The target was a DinB-like domain-containing protein from Acidobacteriota: MQPGDSGRLQAAIALLEKTPKLLETLLEGVSEETFTWKPAPDRWSIAEVLKHLLGIDGVYTARAQRMLIEESPKFEKYDPAAASSETHSLRHSGEDDLVAFVEARGGTVAFLSMLPPSAGQRSAQHAEIGKFTLSEMLHEWANHDLGHLRQIAELFRAREFYLYAGSFQKYSNPKP

The starting design was a 79-residue minibinder: METLKEFEKELQELAEMGPENPLPYILGYPKAMQIVNEFSAEVRALEDPELKKKYKKIAEKQRKRLYEILKEYKEKMNQ

The site lay mainly along the target's helices. Target Leu68, Ile69, Phe111 and Met114 formed a hydrophobic patch, Gly106, Gly107 and Ala110 left the backbone accessible, and Asp96 and Glu103 made one end acidic. The binder met this surface with helices 2 and 3. All structures and binding outcomes described here were computed predictions, not measurements.

Round 1 introduced L70Q into binder helix 3, where Leu70 had rested against target Ala110 and Met114. The mutation was predicted to improve binding greatly. Gln70 kept both contacts and added a hydrogen bond to the Ala110 backbone. Binder Tyr29 also reached Ala110 and binder Asn37 bonded to the target's Glu103 backbone, while binder Tyr67 lost its bond to target Gly107. Glutamine probably suited the position because it could pack while offering an amide to exposed backbone. This variant became the working design.

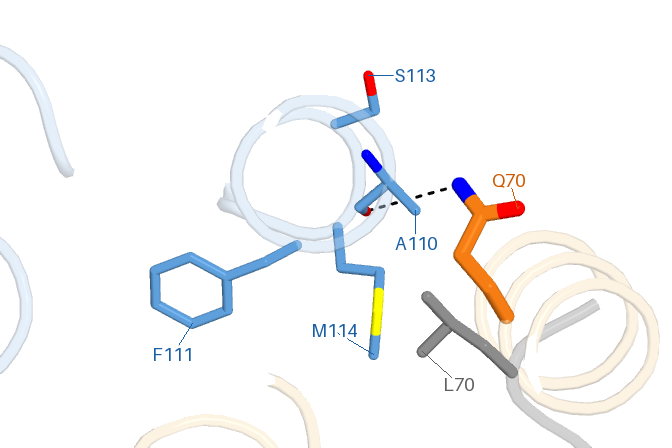
L70Q is shown with the old side chain in gray, the new one in orange, and target Ala110, Phe111, Ser113 and Met114 in blue. Dashes in these pictures mark polar contacts in a single prediction; the description keeps to bonds found in a majority of the models.

In round 2, Y25L replaced a helix 2 tyrosine that lay against target Met114. The variant was superior to the working design by the score. Leu25 still touched Met114, and its neighbors gained contacts: binder Ile26 with target Phe111, and binder Leu27 with target Leu68. Binder Tyr73 also formed a hydrogen bond to the Met114 backbone. The smaller side chain may have let the helix settle more closely onto the hydrophobic patch. Y25L was carried forward.

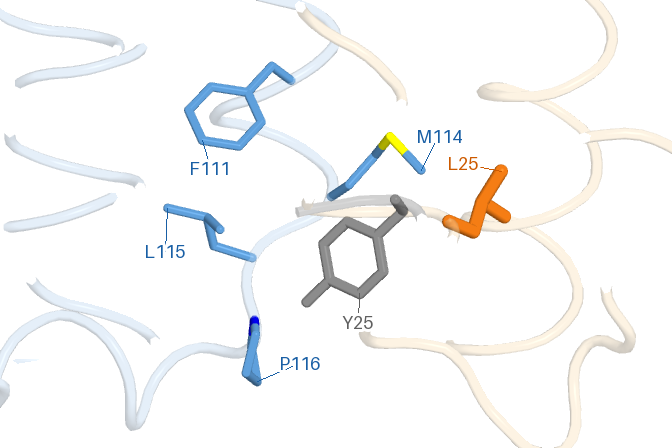
Y25L is shown with target Phe111, Met114, Leu115 and Pro116.

Round 3 tested I26G in helix 2, where Ile26 now lay against target Phe111 and Met114. This was expected to hurt considerably. Gly26 only grazed those residues, and binder Tyr73 lost its hydrogen bond to Met114. Removing the side chain probably left hydrophobic surface uncovered, and glycine's flexibility may also have loosened the helix. Ile26 was retained.

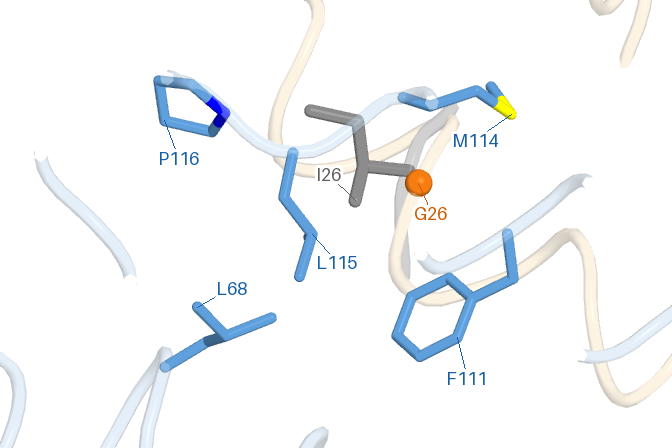
I26G is shown with target Leu68, Phe111, Met114, Leu115 and Pro116.

P24K, in round 4, changed a proline early in helix 2 that had no stable contact with the target. Predicted binding was essentially unchanged. Lys24 made no lasting contact either, suggesting that neither the ring nor the added charge mattered much to the interface. The mutation was not kept.

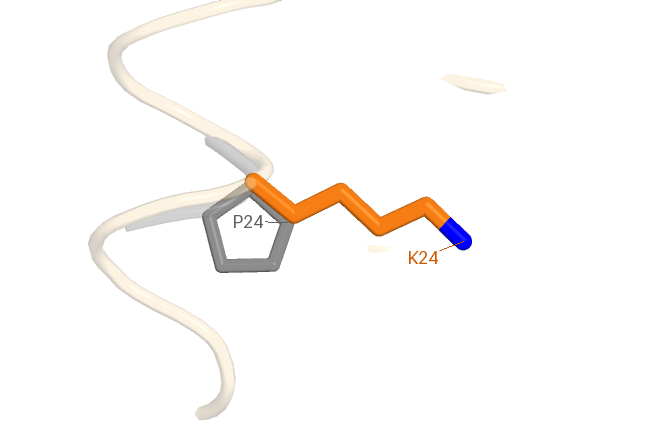
P24K is shown, with no target residue near enough to draw.

Round 5 applied P49E to a helix 3 proline that also lay outside the interface. The variant and the working design were comparable by the score. Glu49 did not engage the target, which probably explained the neutral result, although binder Leu27 lost its contact with target Leu68. Pro49 stayed.

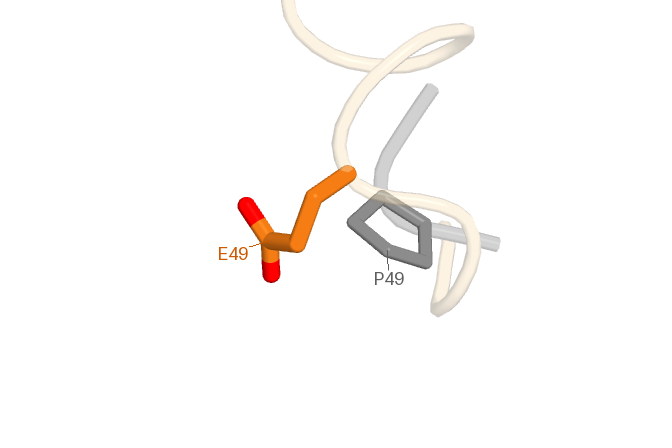
P49E is shown, with no target residue in drawing range.

In round 6, P30W was made in helix 2, where Pro30 sat against target Thr61 and Phe111. It was predicted to impair binding severely. Trp30 kept both contacts and reached target Gln65, and new contacts appeared elsewhere, including binder Leu23 with target Leu68. However, binder Leu25 left target Met114, and binder Leu27 lost both its backbone hydrogen bond to Gln65 and its packing against Leu68. The bulky indole may have displaced neighbors that fitted better around a compact proline. The mutation was discarded.

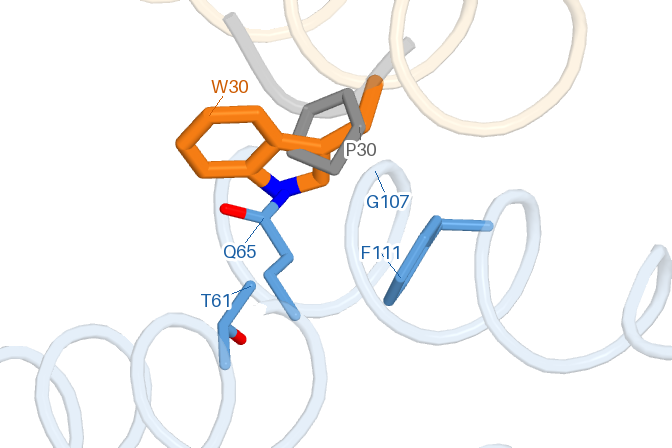
P30W is shown with target Thr61, Gln65, Gly107 and Phe111.

Round 7 examined Y73D in helix 3, where Tyr73 leaned on target Met114 and hydrogen-bonded to its backbone. The variant was far inferior by the score. It could not be placed reliably on the target, so its contacts were unknown. A short, charged aspartate would probably neither cover the methionine nor reach its backbone. Tyr73 was kept.

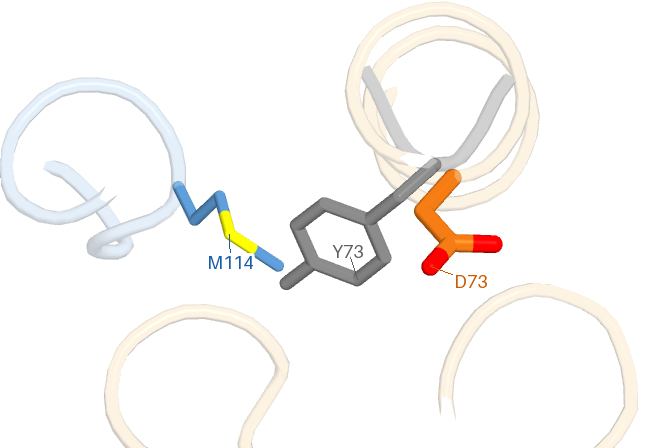
Y73D is shown beside target Met114, with the variant laid onto the earlier design's pose.

The round 8 mutation, E42V, replaced a helix 2 glutamate that had no consistent partner on the target. It was expected neither to help nor to hurt appreciably. Val42 likewise found no partner, so the exchange of charge for hydrophobicity apparently had little bearing on the interface. The working design was left as it was.

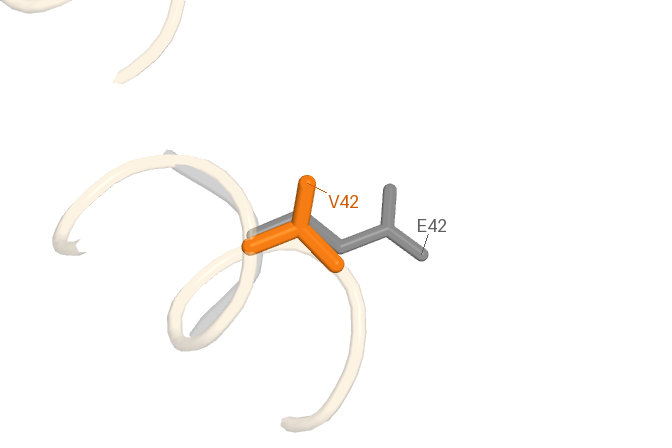
E42V is shown, with no target residue close enough to include.

Round 9 introduced L27P in helix 2. Leu27 had packed against target Gln65, Leu68 and Ile69, with its backbone hydrogen-bonded to Gln65. Binding was predicted to be strongly impaired. Pro27 retained only the Ile69 contact, and binder Tyr73 lost its bond to target Met114. Proline probably lacked the reach to cover this surface and may have distorted the local backbone. Leu27 remained.

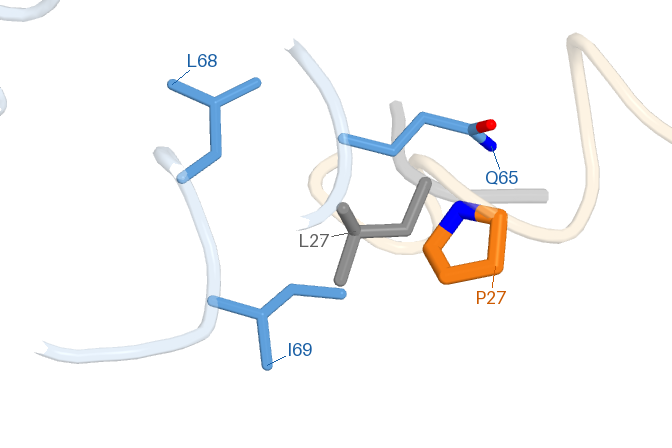
L27P is shown with target Gln65, Leu68 and Ile69.

In round 10, R63L replaced a helix 3 arginine that lay against target Glu103 and formed a salt bridge with it. The change was expected to hurt greatly, and no dependable bound arrangement emerged. Leucine could not pair with a carboxylate, so loss of charge complementarity was a plausible cause. The working design kept Arg63.

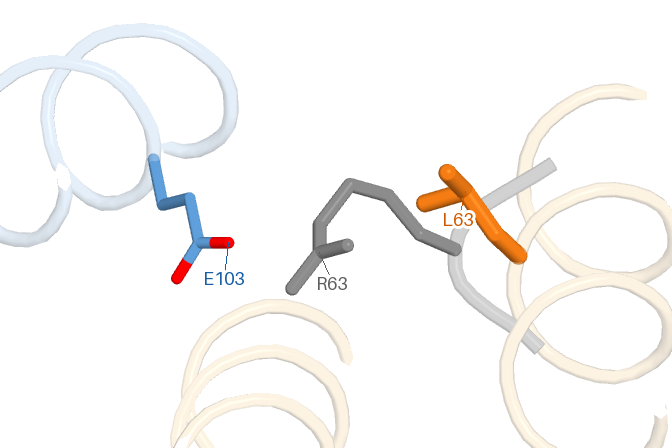
R63L is shown with target Glu103.

Round 11 tested Q70F, at the helix 3 glutamine that touched target Ala110 and Met114 and bonded to the Ala110 backbone. By the score, this variant was markedly inferior. Its placement on the target was too uncertain to assign contacts. Together with the earlier leucine, the result suggested that hydrophobicity alone served this position less well than a slender hydrogen-bond donor, and the rigid ring may also have been too large. Gln70 was retained.

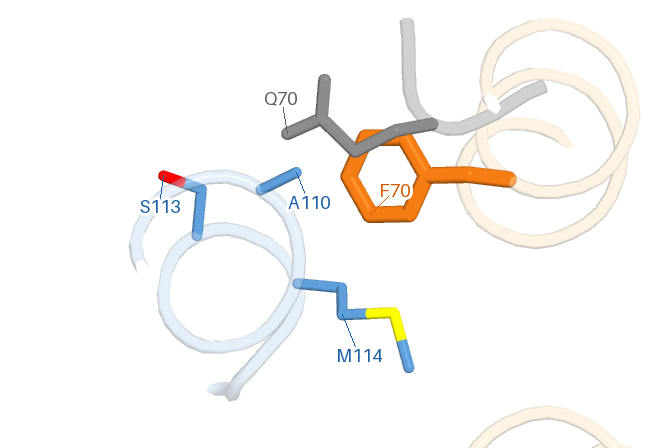
Q70F is shown with target Ala110, Ser113 and Met114.

L23V, in round 12, shortened a residue early in helix 2 that only brushed target Ile69. The mutation was predicted to improve binding. Val23 had no persistent target contact, but its neighbors rearranged. Binder Leu25 gained target Phe111, while binder Ile26 left Phe111 and Met114, packed against target Gln65 and took over the backbone hydrogen bond to it from binder Leu27. The benefit was presumably indirect, since the contacts of Val23 itself did not explain it. L23V joined the working design.

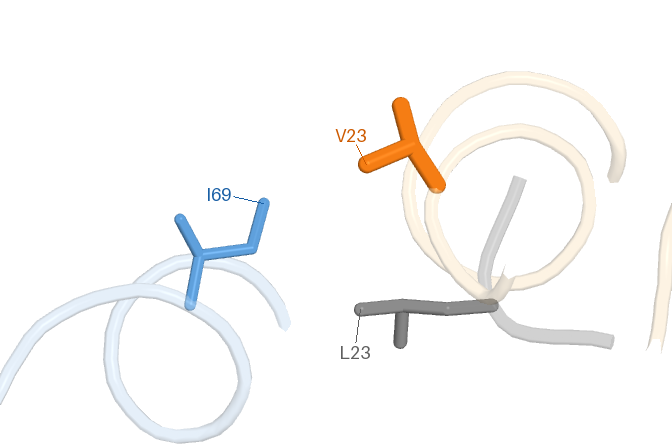
L23V is shown with target Ile69.

Round 13 made Y29V in helix 2, where Tyr29 spanned target Ala110, Phe111 and Met114. This was expected to hurt substantially. Val29 reached only Met114, binder Leu25 lost Phe111, and binder Ile26 swung from target Gln65 back to Phe111. Binder Gln70 regained a bond to the Ala110 backbone, apparently without compensating. Valine was probably too short to replace the broad aromatic surface, and Tyr29 stayed.

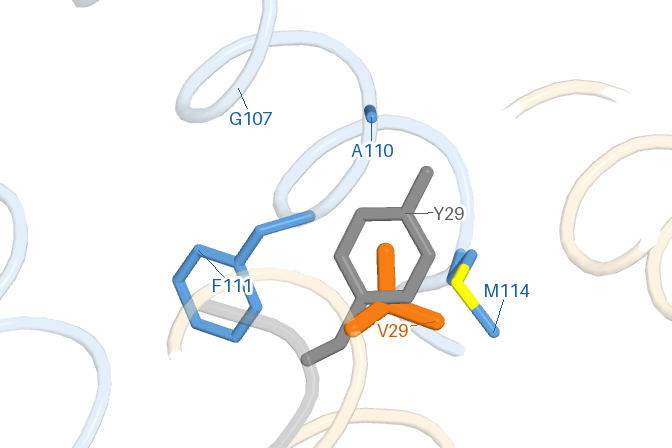
Y29V is shown with target Gly107, Ala110, Phe111 and Met114.

Round 14 applied L27P to the design containing Val23, in which Leu27 rested on target Gln65 and Ile69. The variant was far inferior to the working design by the score. Pro27 made a backbone hydrogen bond to Gln65, which binder Pro30 now touched, but kept none of the leucine's packing. Binder Ile26 lost Gln65, and binder Leu25 lost target Phe111. Because proline fared poorly both with and without that hydrogen bond, lost packing or backbone strain was the likelier cause. The mutation was again rejected.

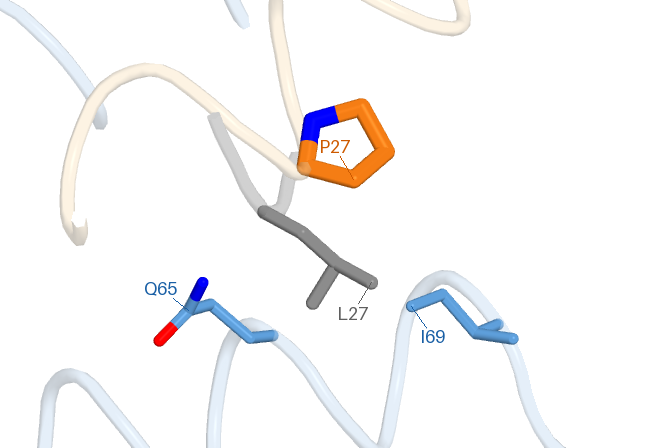
L27P is shown with target Gln65 and Ile69.

In round 15, R44A replaced a helix 2 arginine that packed against target Asp96 and Val99 and formed salt bridges with Asp96 and Glu103. A large impairment of binding was predicted. Ala44 held no contact, and the binder shifted on the target. Binder Asn37 lost its packing and hydrogen bond at Glu103, and binder Tyr67 lost its bond to the target's Gly106 backbone. Arg44 probably anchored the binder at the acidic end of the site, and it was kept.

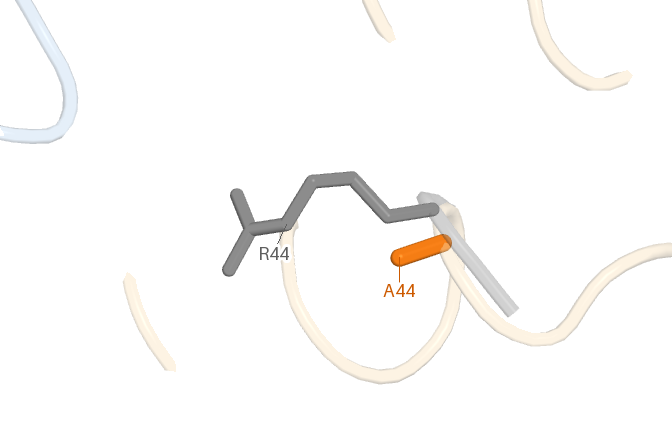
R44A is shown with the old binder laid onto the new pose and no target residue near enough to draw.

The best design overall carried L23V+Y25L+L70Q. It was far superior to the starting design by the score, and its interface was modeled with confidence.

Its sequence was: METLKEFEKELQELAEMGPENPVPLILGYPKAMQIVNEFSAEVRALEDPELKKKYKKIAEKQRKRLYEIQKEYKEKMNQ

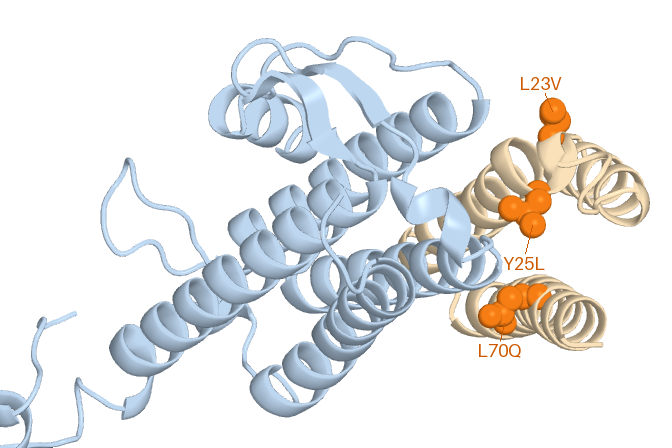
The final complex is shown with the target in pale blue, the binder in pale orange, and side chains that differ from the start as orange spheres.

The predictions favored a binder that matched each part of the site. Over the target's hydrophobic patch, they favored aliphatic side chains at binder positions 25, 26 and 27, tyrosines at 29 and 73, and a compact proline at 30, with valine preferred to leucine at nearby position 23. Along the target's accessible backbone, the best model placed hydrogen-bonding side chains at binder Asn37 and Tyr67. Glutamine was preferred at binder position 70, where it packed against target Ala110 and Met114 and, in the final model, bonded to target Ser113. At the acidic end, the predictions favored binder Arg44 opposite target Asp96 and Glu103, and binder Arg63 opposite Glu103.

The mutations tried at binder positions 24, 42 and 49 made little predicted difference. The predictions disfavored trimming the packing side chains at 26 and 29, placing proline at 27 or aspartate at 73, adding bulky rings at 30 or 70, and exchanging either interface arginine for a nonpolar residue.